Edits to a minibinder against RNA 2',3'-cyclic phosphodiesterase

The target was RNA 2',3'-cyclic phosphodiesterase from Alphaproteobacteria.

Target sequence: MIRLFTALEIPDEAAEKLARLQQGLEGARWIERGDLHITLRFIGDVAENIASDIDAALAEIPVAPFEVELEGVGEFGGARPNALWAGVRMSEPLRVLQGRHESAMRRVGLKPETRKFHPHVTVARLGRAAPEDVGRYIAANNLFAAPRFTVGRFTLFSARGGTGGGPYVAERRYPEDEWPENLRDGDG

Starting binder sequence: MARRSLDGYSEEVREAIASYEATYGDEDHDEVDDYELDRFMFEKFGNFSAEDLAAFRDYFRAR

This is the structural model for those sequences.
């Protein structure tokens, strides 16, 4: 079994702005820079043959470049906050792309997603942060924004390096990049 | 109402159970979907061990 999800990667400039958010809240466990992402479709645990079918279906998704805008901060969990996030402004290209991921997973035979798509970048886990401190942090940072950035690909991630969530391994990018020659057998 | 104790679950799993029930405990569910549980753990609580994820699923199946 391999645990999979699809996401947009965060380019360096946006990741630096997100890193500036990653302070000023006691009890927060800040997400490592390399693990910041915008989830498009959680997939979960699948057999290796199903992972191959997923890869093939994802490769058929047309990807045209579009802009992503980060703005605001929020939390999940309500009365018991469990995650802190930077907001992602919904756009028609983003909605369409996510819908194509959902359609691709249905074609593979996966269950439909039952929750509304809410694009975001998780920046912290909040298991030890006091709810009132989280509320103050959000009020202090709710004008967060980063420069818009262009995305022209999405990535299939796995939890190959761990037993669950991060660190995540980028298994493939779509459209596929030129395969790095230094990752080939014989010289890395 | 017979409920299993939370004894034997890690603190992280206990917190995840409490948070899930605070979020969705009032919803009318005929059965709990492993996909929904896994997604909740992944999106809200991050990197859990395979053992902790299995324990989280087990709590909801034992209901």
């Amino acid at each position: 079994m391999i645990r999979l999800f699809t996401a947009l990667e965060i380019p360096d400039e946006a990741a630096e702005k997100l890193a500036r958010l990653q302070q000023g809240l006691e009890g927060a466990r800040w997400i490592e820079r390399g693990d910041l992402h915008i989830t498009l479709r959680f997939i979960g645990d699948v057999a290796e043959n199903i992972a191959s079918d997923i890869d093939a279906a994802l490769a058929e998704i047309p990807v045209a470049p579009f802009e992503v805008e980060l703005e605001g901060v929020g939390e999940f969990g309500g009365a018991r906050p469990n995650a802190l996030w930077a907001g992602v402004r919904m756009s028609e290209p983003l909605r369409v792309l996510q819908g194509r991921h959902e359609s691709a997973m249905r074609r593979v035979g996966l269950k439909p997603e039952t929750r509304k798509f809410h694009p975001h970048v998780t920046v912290a886990r909040l298991g030890r942060a006091a709810p009132e401190d989280v509320g103050r942090y959000i009020a202090a940072n709710n004008l967060f924004a980063a420069p818009r950035f262009t995305v022209g690909r999405f990535t299939l991630f796995s939890a190959r390096g761990g037993t669950g969530g991060g660190p995540y391994v980028a298994e493939r990018r779509y459209p596929e990049d030129e395969w790095p020659e230094n990752l080939r057998d014989g010289d890395g | 109402m017979a409920r299993r104790s939370l004894d034997g679950y890690s603190e992280e799993v206990r917190e995840a159970i409490a948070s899930y029930e605070a979020t969705y405990g009032d919803e009318d569910h005929d059965e709990v979907d492993d996909y929904e549980l896994d997604r909740f753990m992944f999106e809200k609580f991050g990197n859990f061990s395979a053992e902790d994820l299995a324990a989280f699923r087990d709590y909801f199946r034992a209901r």

Every structure and binding effect described here was predicted by computation, and none was measured.

1. The E43P change was predicted to hurt binding severely compared with the template (the best design so far, here the starting one). In the binder's second helix, E43 had made a hydrogen bond through its backbone to target R125. With proline, the complex could not be modelled reliably. Proline lacks an amide hydrogen and distorts helices, so it probably disturbed the backbone that met R125.

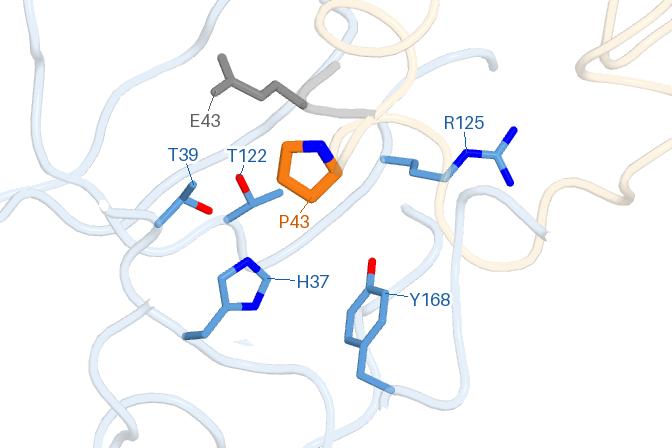
E43P near target T39, R125 and Y168, with the old side chain in gray, the new one in orange and target residues in blue. The close-ups each come from a single predicted structure, whose polar contacts are dashed; the discussion ignores those that don't recur across predictions.

2. Relative to the template, R39P+K44D made the predicted interaction much weaker. Both positions lay in helix 2. Binder R39 had rested against target F42, E113 and R115 and formed a salt bridge with E113, while binder K44 had lain against target F76 and N82. No dependable binding arrangement emerged for the variant. A helix-breaking proline and a short acid beside an aromatic ring were both plausible causes, and the trial could not separate them.

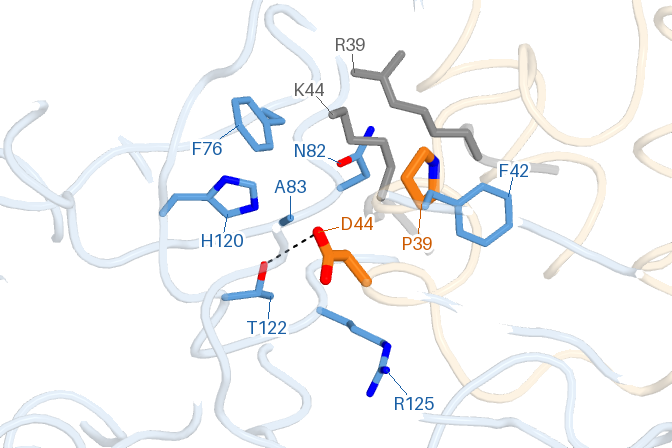
R39P+K44D, with target F42, F76, N82 and R125.

3. With K44H, binding to the target was predicted to be better. Histidine preserved the lysine's contacts with target F76 and N82 and added a hydrogen bond to N82. Its compact, polar ring seemed well matched to a patch of strand that offered an aromatic side chain next to an amide. K44H was carried forward into the template.

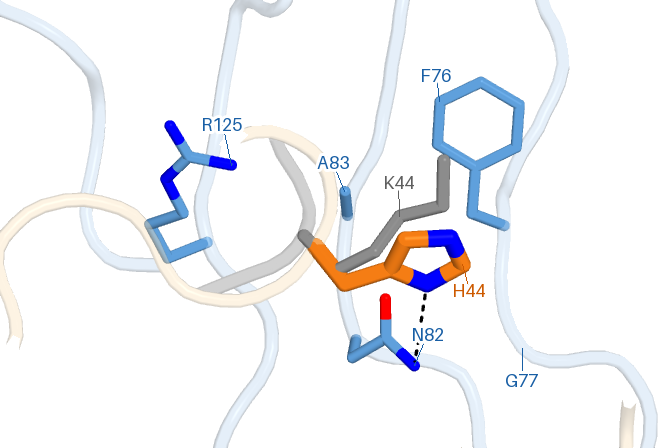
K44H, with target F76, N82 and A83.

4. The A22D+R39K variant, set against the template, was predicted to bind about equally well. In helix 1, binder A22 had leaned on target R80. Aspartate added a salt bridge there, but binder E15 lost its own bridge to that arginine, suggesting an exchange of partners with little net gain. Binder K39 kept the contact with target F42 and the bridge to E113, and shed both the contact with R115 and the nearness of its like charge. Neither edit was retained.

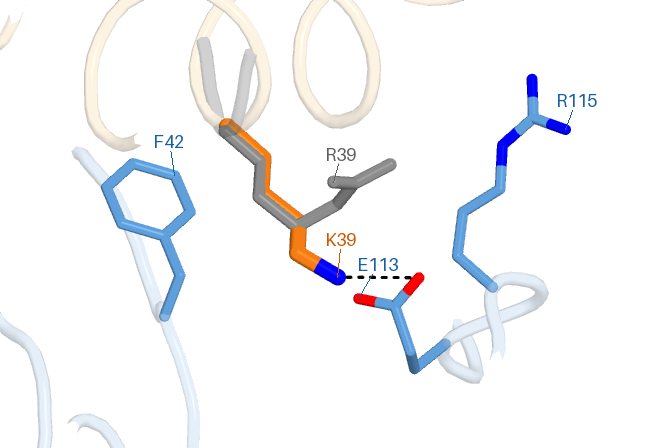
R39K, with target F42, E113 and R115.

5. The E43Y change was predicted to be neutral for binding. Tyrosine maintained the backbone hydrogen bond to target R125 and laid its side chain against target T39 and H120, while binder Y35 lost its packing against target E113. The position evidently had room for a large ring, but filling it brought no clear benefit, and E43 stayed.

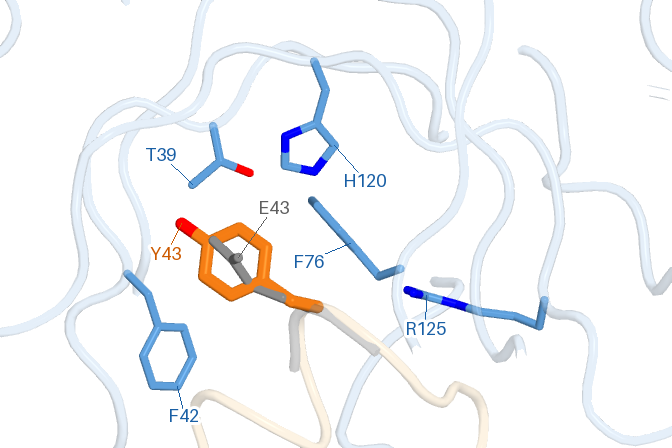
E43Y, with target T39, H120 and R125.

6. Relative to the template, E15D made the predicted interaction neither stronger nor weaker. Aspartate, although one methylene shorter than glutamate, still formed the salt bridge from helix 1 to target R80. That long arginine, on a loop, could presumably reach either acid. The template was unchanged.

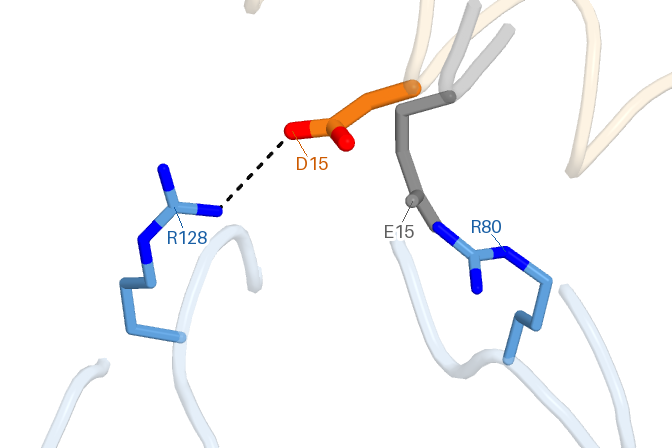
E15D, with target R80 and R128.

7. With E43N, binding was expected to be poorer. Asparagine only grazed target F76, A83 and T122, and the backbone hydrogen bond from position 43 to target R125 disappeared. Binder F42 also lost its backbone bond to R125, while binder F45 gained one. Asparagine favors helices less than glutamate or tyrosine does, so it may have unsettled this turn of helix 2, as proline probably had more drastically.

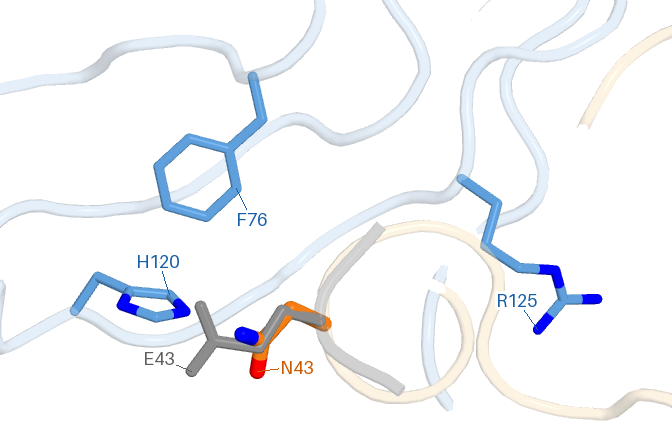
E43N, with target F76, H120 and R125.

8. The H44Y+F48G variant was predicted to be a weaker binder than the template. Tyrosine covered target F76, N82 and A83 but lacked the histidine's hydrogen bond to N82. In the loop after helix 2, binder F48 had shared a main-chain hydrogen bond with target G164, whereas glycine bonded through its backbone to target T163. Elsewhere, a salt bridge formed between binder E11 and target R128, and the one between binder E15 and target R80 broke. The missing N82 bond or a more flexible loop could each have been responsible.

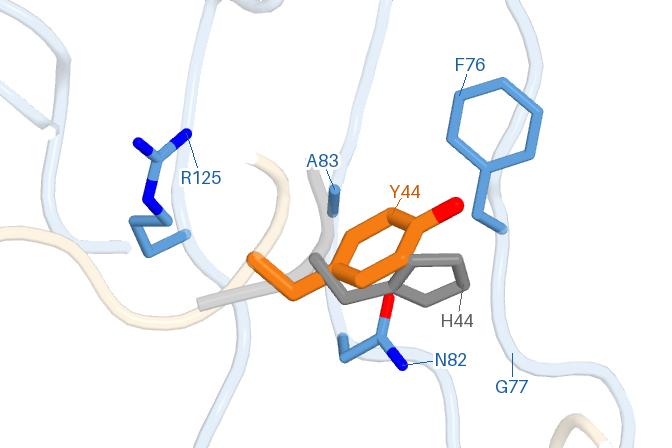
H44Y, with target F76, N82 and A83.

9. The F42L change was predicted to hurt binding greatly. From helix 2, binder F42 had nestled among target F5, F42 and Y168, with its backbone hydrogen-bonded to target R125. The leucine variant could not be placed on the target with any certainty, so its contacts were unknown. Since leucine is also hydrophobic and suits helices, the result suggested that this aromatic cluster needed the size and flat face of a ring.

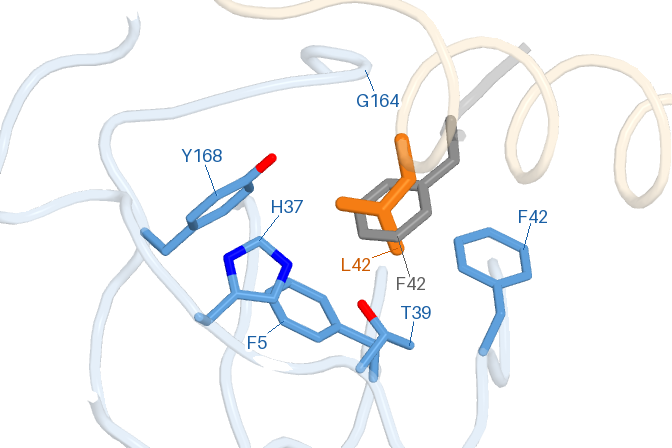
Binder F42L, with target F5, F42 and Y168.

10. Relative to the template, Y35N+A50D made the modelled interaction weaker. Binder Y35, in helix 2, had hydrogen-bonded to target R41, E113 and the backbone of target F42, and had lain against F42 and E113. The much shorter asparagine made only glancing contact with that site. In helix 3, binder A50 had scarcely reached target G162 and T163, and aspartate gained a salt bridge with target R3. The loss of the tyrosine's network probably outweighed the new bridge, though neither edit was tested alone.

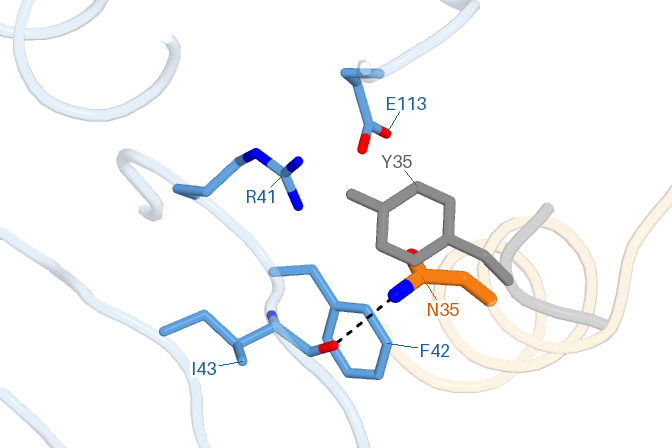
Y35N, with target R41, F42, I43 and E113.

11. With E15Q, predicted binding was comparable to the template's. The uncharged glutamine gave up the salt bridge with target R80 and only brushed target G127. Together with E15D, this suggested that the bridge contributed little, as is common for ion pairs exposed to water. E15 was kept.

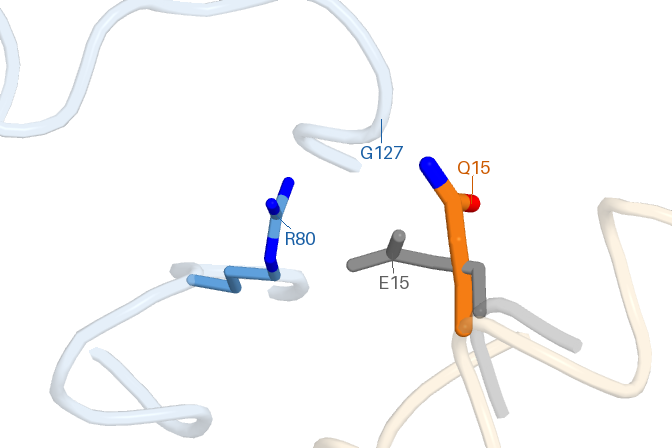
E15Q, with target R80 and G127.

12. The A18R variant was predicted to be equivalent to the template as a binder. Like the alanine it replaced in helix 1, arginine rested against target R80, but it also brought a positive charge close to R80's own. The two flexible side chains may have left their charges solvated enough to soften the repulsion. The edit was not adopted.

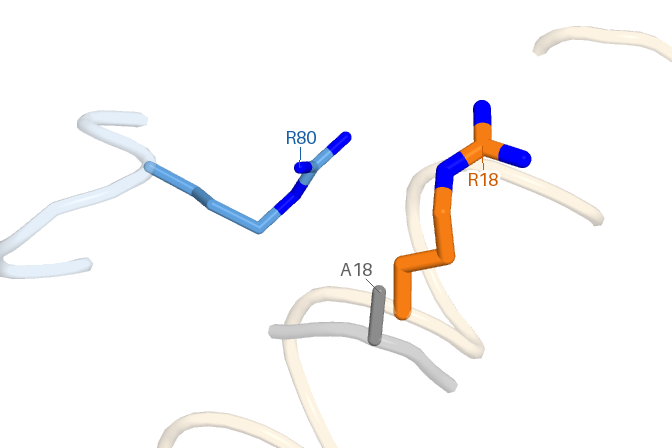
A18R, with target R80.

13. The S19K+Y35W change was predicted to hurt binding badly. In helix 1, binder S19 had made only faint contact with target R80 and N82, and lysine likewise skimmed N82. Tryptophan lay against target F42, K111 and E113 and hydrogen-bonded to the backbone of target I43, but the tyrosine's bonds to R41, E113 and the F42 backbone were gone.

The surrounding contacts shifted too. Binder E36 switched its salt bridge from target R115 to K111, binder E43 paired with R115, and binder F45 gained a backbone bond to target R125. Binder Y24 came away from R115, and binder E15 from target R80. A bulkier ring without a hydroxyl may have forced this rearrangement, although an effect of K19 could not be excluded.

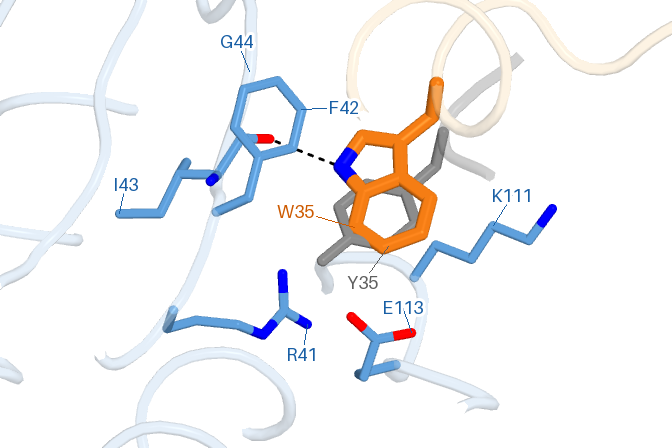
Y35W, with target R41, F42, I43, K111 and E113.

14. Relative to the template, D33S+F42M made the predicted interaction far weaker. Binder D33, in the loop before helix 2, had formed a salt bridge with target K111, whereas serine found no lasting partner. Methionine still met target F5 and F42 and kept the backbone bond to R125, but touched target G164 in place of Y168. As with leucine, a non-aromatic side chain seemed a poor substitute in this cluster, though the lost salt bridge might also have contributed.

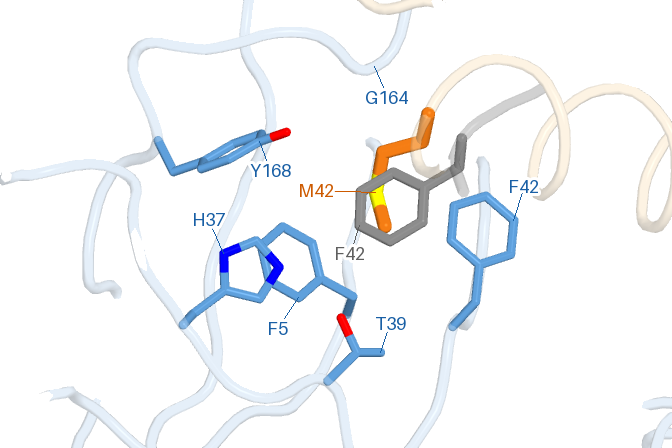
Binder F42M, with target F5, F42, G164 and Y168.

15. With H44E, binding was predicted to be poorer. Glutamate made only slight contact with target F76, N82 and A83, losing the histidine's close fit and its hydrogen bond to N82. Binder E43 gained packing and a hydrogen bond with target T39 but lost its backbone bond to R125, and binder R39 no longer lay against target E113. An acid, which prefers to stay hydrated, apparently covered the F76 surface less well than histidine or lysine had.

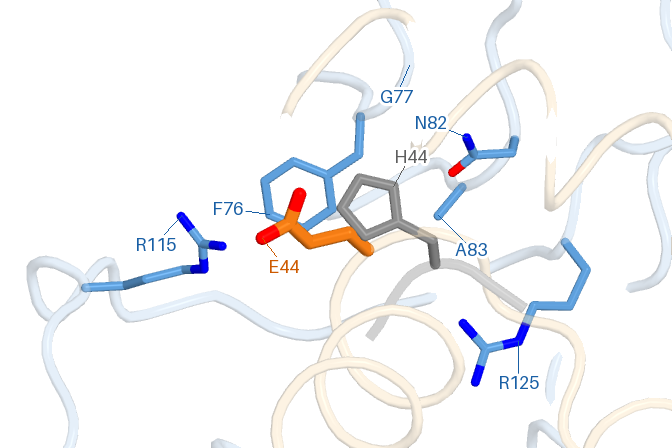
H44E, with target F76, N82 and R125.

16. The F48V+A50N variant was predicted to be a stronger binder than the template. Valine gave up the main-chain bond that binder F48 had made with target G164 and came only marginally into contact with target R3 and G164. At position 50, where alanine had hardly engaged the target, asparagine hydrogen-bonded to target R3, settled against target G162 and made a main-chain bond with it.

Nearby, binder N47 gained a main-chain bond with target G165, along with packing and a backbone bond to target Y168. Binder F42 lost its backbone bond to target R125. The benefit probably came from a closer fit along the target's glycine-rich loop, whose backbone is readily accessible, but it could not be assigned to either edit alone. Both were carried forward into the template.

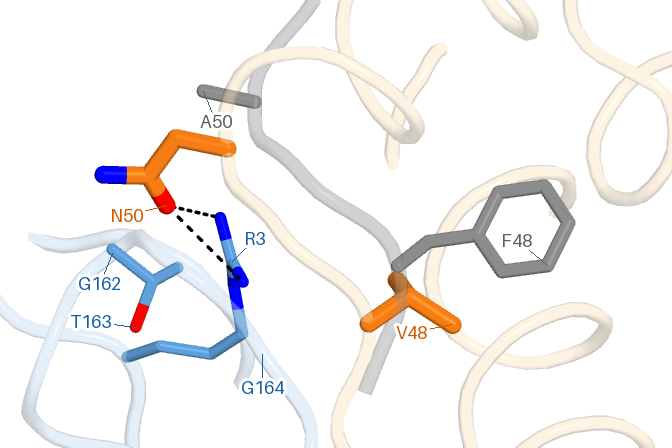
F48V+A50N, with target R3, G162, T163 and G164.

17. The A18R+E36Y change was predicted to be neutral for binding. Binder R18 again lay against target R80 despite their like charges. In helix 2, tyrosine exchanged the salt bridge between binder E36 and target R115 for a hydrogen bond to the backbone of target P112, and binder E43 took over the pairing with R115. Binder Y35 shifted its packing from target E113 to K111, binder F42 lost contact with target T39, and binder N47 traded its bond to the target G166 backbone for one to target R3. Gains and losses appeared to balance, and neither edit was retained.

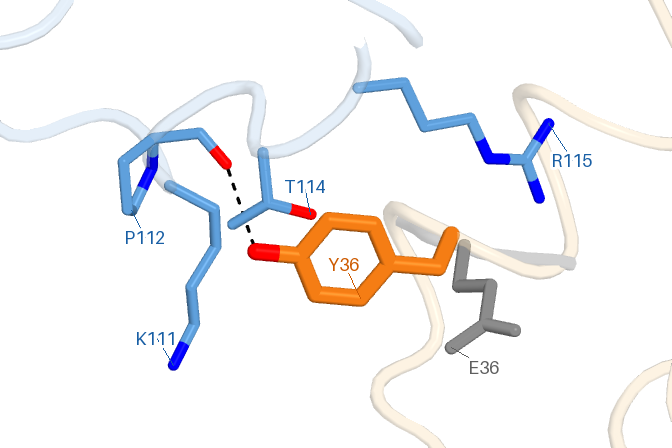
E36Y, with target K111, P112 and R115.

18. Relative to the template, N47H made the predicted interaction much weaker. From the loop after helix 2, binder N47 had fitted against target G164 and Y168, with hydrogen bonds to the backbones of G165 and G166 and from its own backbone to Y168. Histidine kept only the packing against Y168. Binder N50 also lost its packing and main-chain bond with target G162, and a backbone bond to target R125 passed from binder E43 to F45. The larger ring probably did not fit where the small amide had, and loosened the contact along the whole loop.

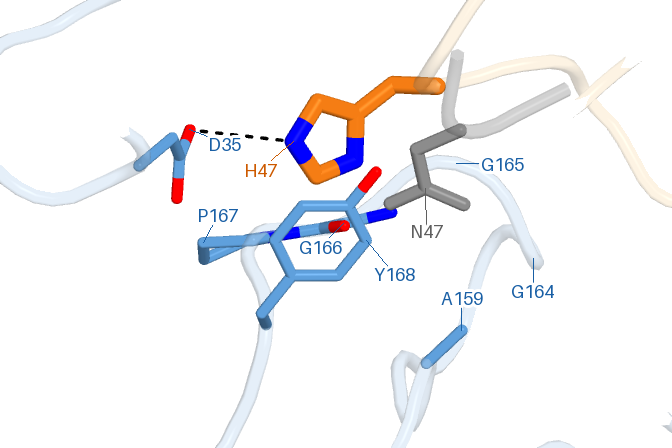
N47H, with target G164, G165, G166 and Y168.

The best design was the template from trial 16, which carried K44H+F48V+A50N. It was predicted to bind far better than the starting design, and its interface was modelled with confidence.

Final binder sequence: MARRSLDGYSEEVREAIASYEATYGDEDHDEVDDYELDRFMFEHFGNVSNEDLAAFRDYFRAR

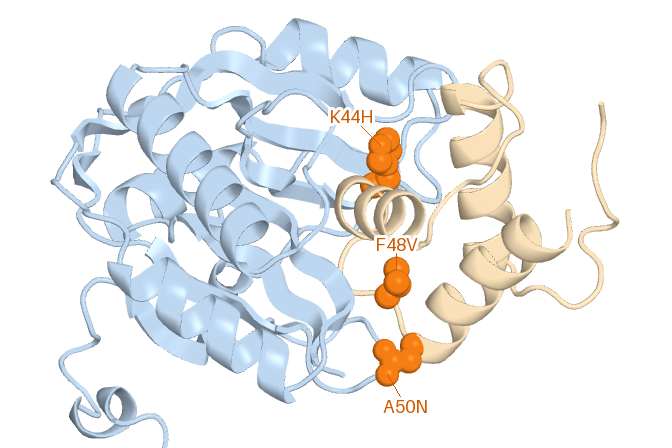
The final complex, with the target in pale blue, the binder in pale orange and the side chains that differ from the start as orange spheres.

For this target, the predictions favored an interface carried by helix 2 and the segment after it. Binder position 42 called for phenylalanine among target F5, F42 and Y168, and position 44 for histidine, which both lay against target F76 and hydrogen-bonded to N82. Tyrosine was preferred at binder position 35, where it bonded to target R41, E113 and the F42 backbone, although its replacements were tested only alongside other edits. The target's glycine-rich loop was best matched by the small amide of binder N47, together with the V48 and N50 pair, in which N50 also reached target R3.

Binder position 43 accepted glutamate or tyrosine, both of which preserved the backbone bond to target R125, and lysine appeared able to stand in for arginine at position 39, opposite target E113. Changes of charge around target R80 made little predicted difference. The predictions argued against proline in helix 2, asparagine at binder position 43, aliphatic side chains at 42, acids at 44, histidine at 47 and, less certainly, asparagine or tryptophan at 35.